# Minibinder variants against a KfrA N-terminal domain protein

The target is a KfrA N-terminal DNA-binding domain-containing protein from Brevundimonas, and the sequence here may be just one domain of it.

Target sequence: MNRTQHVLLARALIDANGGVDACCKPVTRVERSQLYAYRDFNSGVYMPADVIDVLESRAKNPVYSQFLFSQMQAEPQTACVVQEAADVDEAANDVWRFIRHAAAEGRELTETEKREAERLLQRVDRENAELRAVLNMAAST

The binder is a helical miniprotein of 65 residues.

Starting sequence: SNGMTNAEFNRVMFAILELLKRGDDASPETHEEYLDFFAQLQALFADPDVSPEAIEALEERIRAA

Folding the sequences together gives this model.
Amino acid sequence: MNRTQHVLLARALIDANGGVDACCKPVTRVERSQLYAYRDFNSGVYMPADVIDVLESRAKNPVYSQFLFSQMQAEPQTACVVQEAADVDEAANDVWRFIRHAAAEGRELTETEKREAERLLQRVDRENAELRAVLNMAAST
Amino acid sequence: SNGMTNAEFNRVMFAILELLKRGDDASPETHEEYLDFFAQLQALFADPDVSPEAIEALEERIRAA
């Protein structure tokens, strides 16, 4: 994860809590100036993990930690299982978004739309098979 | 409660963060466009009447960039 990604996540998390003034002492241990530094692409100062924890708990949205976890390779087996599960979720969401959009016009799907839906479903099947393969390797060892 | 869910926000946010992986190779104008997607996401998140179509449209523009 690069600096620009860290800064944008810090901005998203601070904004979800109501801005810099809502995040500084005594809500977290840090001062207003430190929070401005976390939002600055040029400061080189990253939000500390304990500050992330407090702010994600308040926002009830672990956006920073969840993205960091998706980039994590702490355990190759565990990271592989988590990534394949996320790929299944993304593929299924693509089907849902496509069908919702196509159905919003209040007509039957065209043959082209049916072919696209089938292609998206084949992707879901592929991601499911990959997740099962990773889980079966874990069970084998 | 009304408007964009946390799951919808995170899905679009993660698409923006994936674009920012390309920031080293992007022109300054292109990099500013990627950061502007964040401002657009925040505007949708603040809108209690945002439609699923508006969320999808932003995500599609991000993924096409």
């Amino acid at each position: 994860m690069n600096r620009t990604q860290h800064v944008l996540l810090a901005r998203a998390l601070i904004d979800a809590n109501g801005g810099v003034d809502a995040c500084c002492k005594p809500v977290t241990r840090v001062e207003r100036s430190q929070l401005y530094a976390y939002r600055d692409f040029n400061s080189g100062v990253y939000m500390p993990a304990d500050v992330i924890d407090v702010l994600e708990s308040r926002a009830k949205n672990p956006v920073y930690s969840q993205f960091l976890f998706s980039q994590m390779q702490a355990e190759p087996q565990t990271a592989c299982v988590v990534q394949e599960a996320a790929d299944v979720d993304e593929a299924a969401n693509d089907v849902w978004r496509f069908i919702r959009h196509a159905a919003a016009e209040g007509r039957e799907l065209t043959e082209t739309e049916k072919r696209e839906a089938e292609r998206l479903l084949q992707r879901v099947d592929r991601e499911n098979a990959e997740l099962r393969a990773v889980l079966n390797m874990a069970a084998s060892t | 409660s009304n408007g964009m869910t946390n799951a919808e926000f995170n899905r679009v946010m993660f698409a923006i963060l994936e674009l920012l992986k390309r920031g080293d190779d992007a022109s300054p104008e292109t990099h500013e466009e990627y950061l502007d997607f964040f401002a657009q996401l925040q505007a949708l998140f603040a809108d209690p009447d945002v439609s699923p179509e508006a969320i999808e449209a932003l995500e599609e523009r991000i993924r096409a960039a």

The site is mostly helical, with a nonpolar patch formed by target L8, L9, A12 and F67, and polar groups from target N2, Q5, D15, N61, Q66 and Q71. The starting binder covers the patch with M13, F14, L17 and L20 from helix 1 and F38 from helix 2.

All structures and binding effects here are computed, not measured, and may be mistaken. Each round makes one or more swaps in the binder and compares the result with the parent, the best design so far.

## Round 1: N10->G

With N10->G, the binder is predicted to hold the target less firmly. In the parent, N10 on helix 1 hydrogen bonds to target N61 and Q66 and rests against V63. The variant cannot be placed reliably, but glycine has no side chain to make those bonds and tends to loosen a helix, so either effect could contribute. N10 stays.

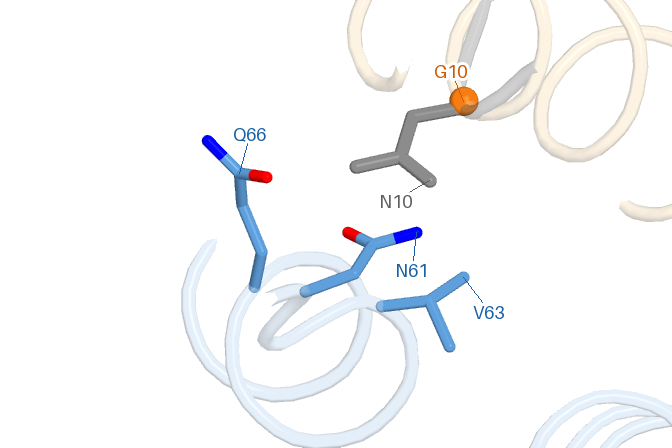
N10->G laid onto the parent's pose, with the old side chain gray, the new residue orange and target N61, V63 and Q66 blue. Each close-up shows one of several predicted models, with close polar atoms joined by dashes; the description keeps to bonds found in a majority of the models.

## Round 2: Q42->I

In simulations of the complex, the Q42->I variant is predicted to bind far less favorably than the parent. Q42 on helix 2 hydrogen bonds to target D15, and the variant has no dependable pose. Isoleucine cannot donate a hydrogen bond from its side chain, which may leave the carboxylate beside a greasy group with no partner. Q42 stays.

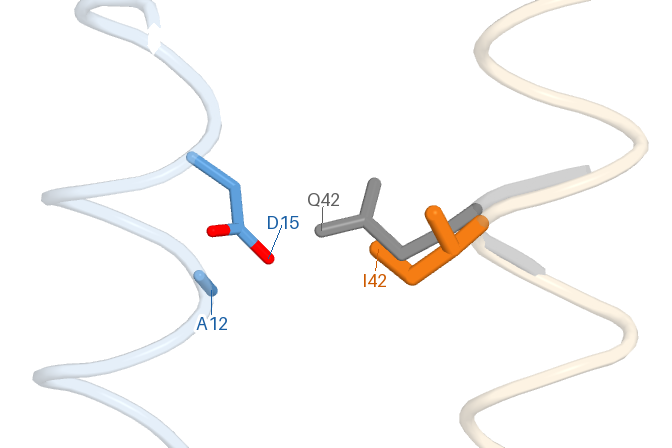
Q42->I laid onto the parent's pose, with target A12 and D15.

## Round 3: N6->H

With N6->H, the binder may well bind just as before, going by the prediction. At this helix 1 position, histidine does what asparagine does: it hydrogen bonds to the backbone of target K60 and leans on target N61. Either polar side chain seems adequate, and the parent is kept.

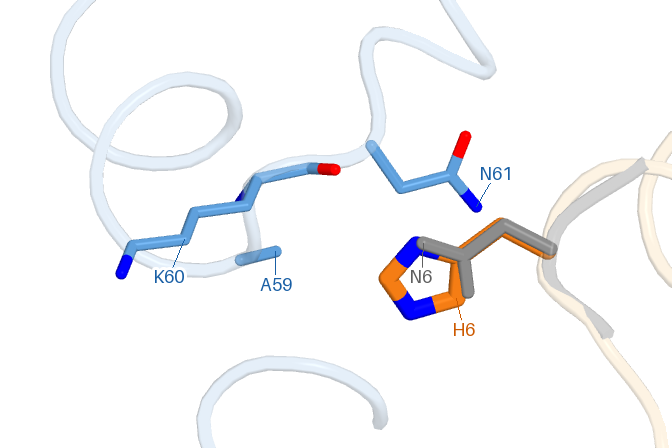
N6->H with target A59, K60 and N61, the old binder laid onto the new pose.

## Round 4: F9->Y

Here's the takeaway for F9->Y: predicted binding improves. F9 on helix 1 only grazes target A12 and N61, and tyrosine adds just a light touch on target V63. The pose shifts, however, and binder H31 comes to rest on target T4. The gain may come from that repositioning, since the local contacts explain little. Y9 is carried forward.

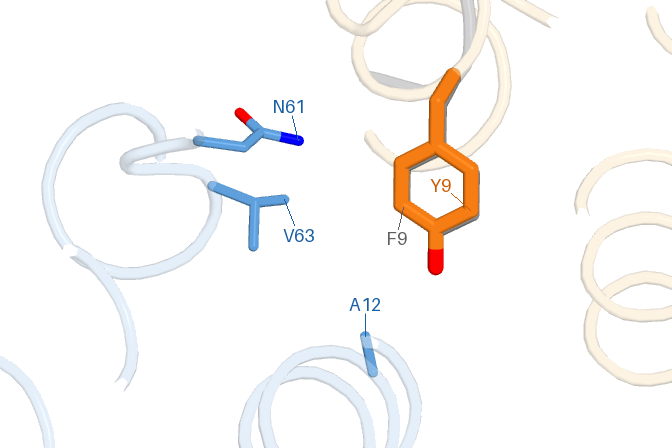
F9->Y with target A12, N61 and V63.

## Round 5: I16->Y

With I16->Y, the binder is expected to grip the target less firmly. I16 on helix 1 only brushes target L8, so there is little direct contact to lose. No trustworthy pose is available for the variant. The larger ring might crowd the interface or the binder's own helices, but the contacts do not settle this. I16 stays.

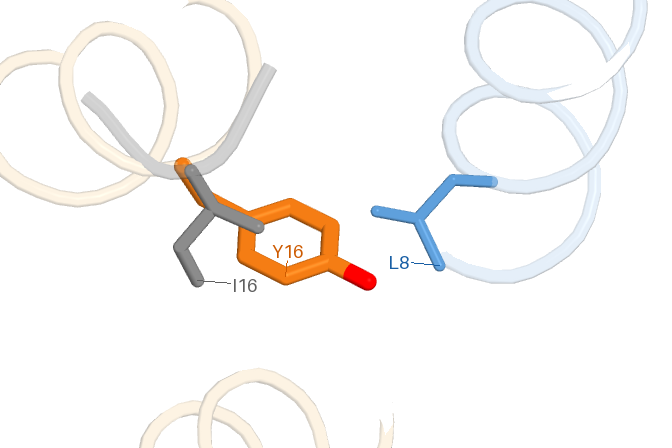
I16->Y laid onto the parent's pose, with target L8.

## Round 6: Q42->Y

In the modelled complex, the Q42->Y variant binds far less favorably than the parent, and its placement is uncertain. Unlike isoleucine, tyrosine could in principle replace glutamine's hydrogen bond to target D15. That both fare so poorly suggests that the size and flexibility of glutamine matter along with its polarity. The swap is dropped.

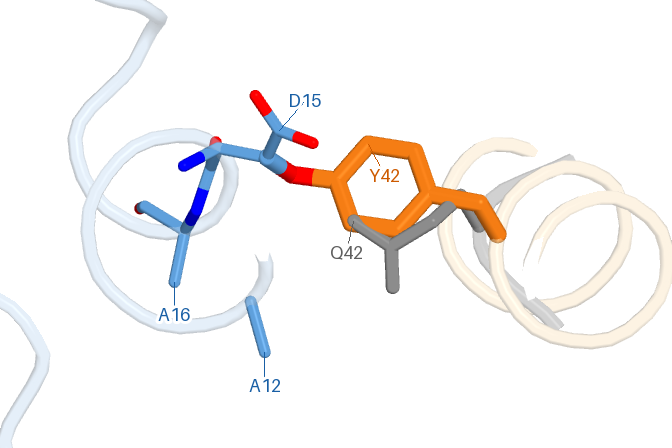
Q42->Y with target A12, D15 and A16.

## Round 7: F14->N and K21->R

With F14->N and K21->R, the binder is predicted to bind far less avidly. On the parent's helix 1, F14 lies against target Q66 and F67, while K21 hydrogen bonds to target Q71. The variant yields no reliable pose. Arginine keeps the positive charge, whereas asparagine gives up a broad aromatic surface and is the likelier cause, though neither swap is isolated. Both are dropped.

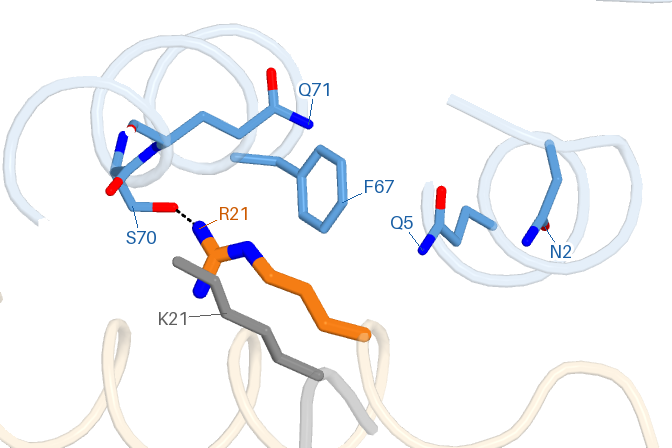
K21->R with target N2, Q5, F67, S70 and Q71.

## Round 8: K21->E and F38->Y

The takeaway for K21->E with F38->Y is that computed binding holds steady. F38 on helix 2 sits against target L8, R11 and A12. Tyrosine keeps the L8 and A12 contacts and adds hydrogen bonds to target D15 and the A12 backbone.

Meanwhile, E21 loses lysine's bond to target Q71 and only skims target N2, Q5 and Q71. Also lost are the bond from binder E18 to target Q71, the one from the binder's L20 backbone to target N2, and binder H31's contact with target T4. Gains and losses may cancel, and the parent stands.

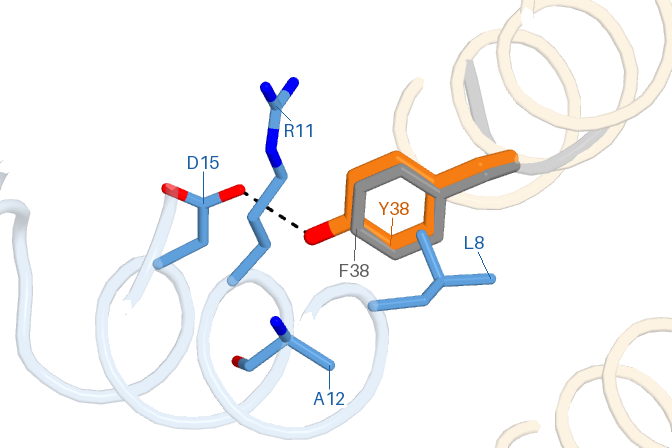
F38->Y with target L8, R11, A12 and D15, the old binder laid onto the new pose.

## Round 9: K21->E

With K21->E alone, the binder is predicted to hold the target just as firmly. Glutamate makes only glancing contact with target Q5 and Q71, and binder positions 18 and 21 both stop hydrogen bonding to Q71. Those bonds therefore look dispensable, which adds to the suspicion that losing F14 drives the result of round 7. The parent keeps K21.

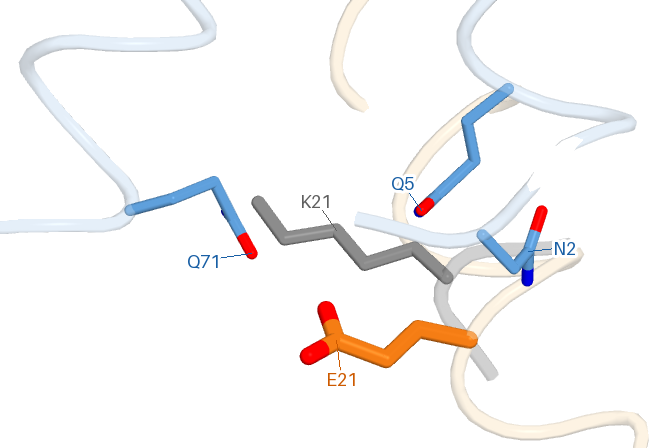
K21->E with target N2, Q5 and Q71.

## Round 10: A46->K

In simulations, the A46->K variant is predicted to bind about as favorably as the parent. Neither residue makes lasting contact with the target from this helix 2 position, so the added length and charge probably end up in solvent. The swap is not carried forward.

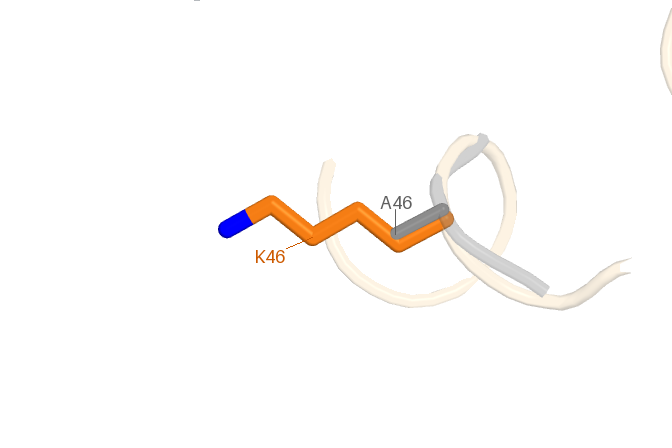
A46->K, with no target residue close enough to draw.

## Round 11: L20->A and F38->Y

With L20->A and F38->Y, the binder may well bind more avidly, according to the prediction. A20 keeps the backbone hydrogen bond to target N2 but gives up leucine's packing against target T4 and L8. Y38 lies against target R11 and A12 and hydrogen bonds to their backbones and to D15, which phenylalanine's ring cannot do.

The pose shifts. Binder Y34 now covers target T4 and L8, and binder H31 moves from target T4 to F41. Binder M13 leaves target L9, and binder K21 loses its bond to target Q71. Since F38->Y brings no net gain alongside K21->E, the smaller residue at position 20 may help the tyrosine settle, but neither swap can be credited alone. Both enter the parent.

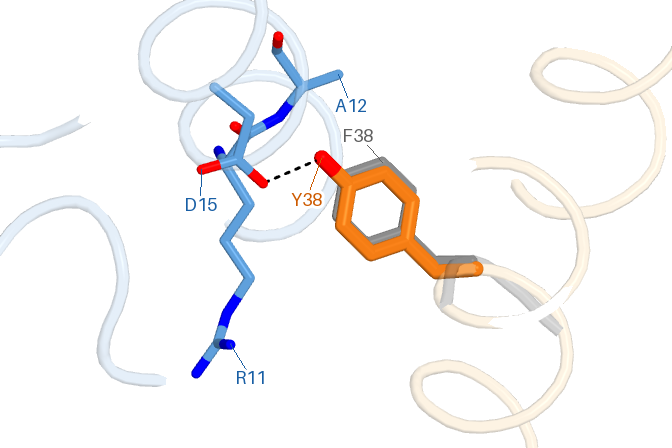
F38->Y with target R11, A12 and D15, the old binder laid onto the new pose.

## Round 12: N2->F

Here's the takeaway for N2->F: modelled binding holds steady. The binder's N2 lies in the loop ahead of helix 1 and has no persistent contact with the target. Phenylalanine finds none either, so its ring apparently has nothing to cover. The parent is unchanged.

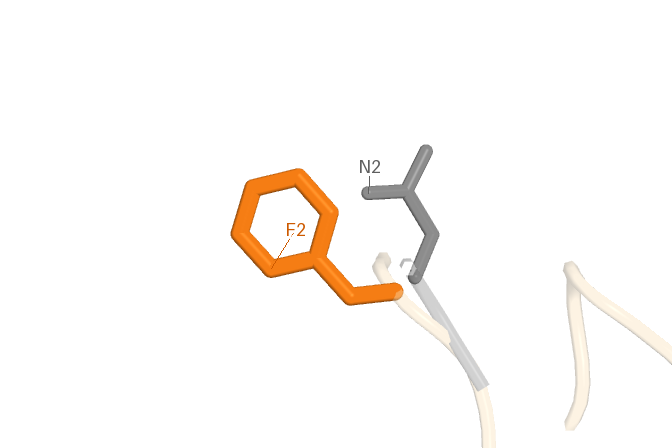
Binder N2->F, the old binder laid onto the new pose, with no target residue near enough to draw.

## Round 13: E8->H

With E8->H, the binder is expected to hold the target about as firmly. Neither side chain engages the target steadily from this spot on helix 1. Elsewhere, binder K21 settles against target Q5 and regains its bond to target Q71, again suggesting that this bond is worth little. E8 stays.

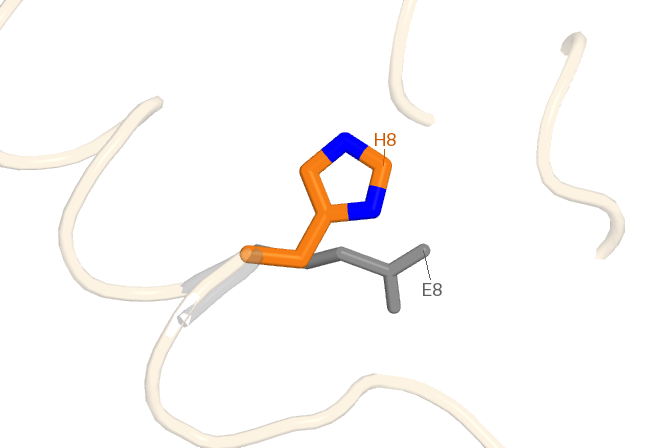
E8->H, the old binder laid onto the new pose, with no target residue in drawing range.

## Round 14: Y34->H and L35->K

In the simulated complex, the variant with Y34->H and L35->K is predicted to bind less favorably than the parent. Both positions are on helix 2, and the pose shifts. H34 keeps tyrosine's contacts with target T4 and L8, while K35 keeps leucine's contact with target F41 but loses target R11. Lysine may be repelled by that arginine, or histidine may cover target L8 less well. The effects cannot be separated, and both swaps are dropped.

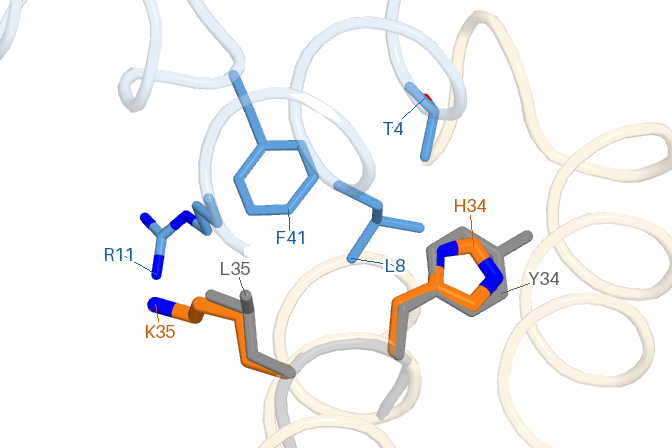
Y34->H and L35->K with target T4, L8, R11 and F41, the old binder laid onto the new pose.

## Round 15: A20->N

With A20->N, the prediction is that the binder may well bind less avidly. A20 bonds to target N2 through its backbone. Asparagine also bonds to that residue, and binder H31 gains a hydrogen bond to target T4, so the contacts do not explain the decline. One possibility is that asparagine suits a helix less well than alanine or leucine. A20 stays.

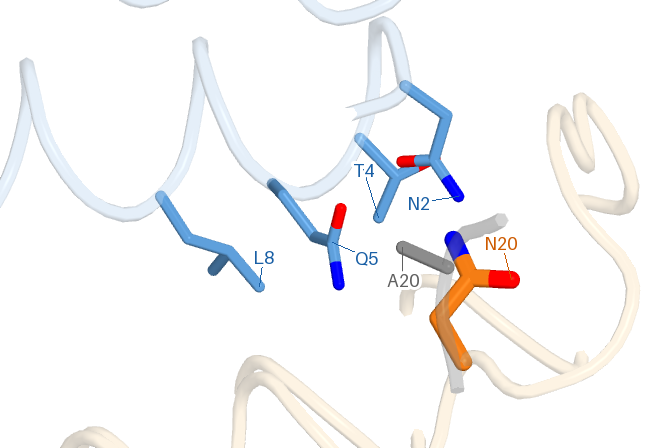
A20->N with target N2, T4, Q5 and L8.

## Round 16: D24->A

For D24->A, the takeaway is that predicted binding holds steady. D24, in the loop after helix 1, hydrogen bonds to the backbone of target R3 and T4 and rests on R3. Alanine retains none of this. Water may replace such peripheral bonds at little cost. The parent keeps D24.

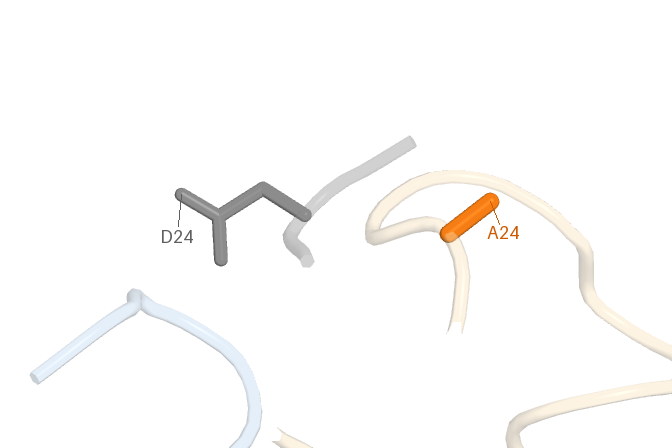
D24->A, the old binder laid onto the new pose, with no target residue close enough to show.

## Round 17: Y34->L and V50->W

With Y34->L and V50->W, the binder is predicted to hold the target more firmly. L34 loses tyrosine's contact with target T4 but stays on target L8, a natural nonpolar partner for leucine. Binder position 50 lies in a loop and has no stable target contact as either valine or tryptophan. The pose shifts, so the benefit may be indirect, and the contacts do not show which swap is responsible. Both are carried forward.

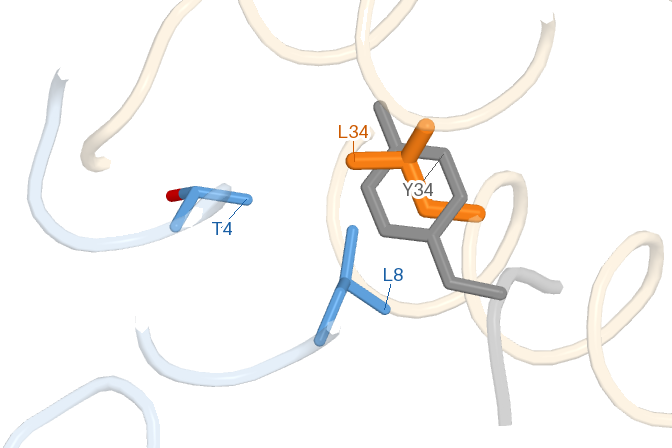
Y34->L with target T4 and L8.

## Final design: F9->Y, L20->A, Y34->L, F38->Y and V50->W

The round 17 variant is the best overall. Its predicted binding is far better than that of the starting design, and its interface is modelled with confidence.

Final sequence: SNGMTNAEYNRVMFAILELAKRGDDASPETHEELLDFYAQLQALFADPDWSPEAIEALEERIRAA

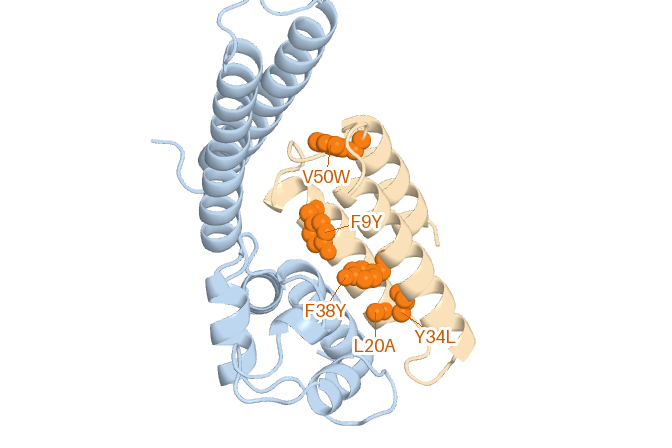
The final complex, with the target pale blue, the binder pale orange and side chains that differ from the start as orange spheres.

## What the target wants from a binder

The predictions favor a nonpolar center, with binder M13, F14, L17 and L34 covering target L8, L9, A12 and F67, and binder L35 against target R11 and F41. Around it they favor hydrogen bond donors: asparagine or histidine at position 6 for the target K60 backbone, and asparagine at 10 for target N61. Glutamine is strongly preferred among the residues tried at 42, although in the final model it is binder Y38 that bonds to target D15.

Tyrosine is favored at 9, while A20 with Y38 and L34 with W50 are supported only as pairs. Each of these gains comes with a shifted pose. The final model also has salt bridges from binder E8 and R11 to target R123 and E127 respectively, and binder P52 against target R119, but no round tests those contacts.

The swaps to avoid, as predicted, are glycine at binder position 10, tyrosine at 16, asparagine at 20 and especially isoleucine or tyrosine at 42, along with the pairs F14->N with K21->R and Y34->H with L35->K.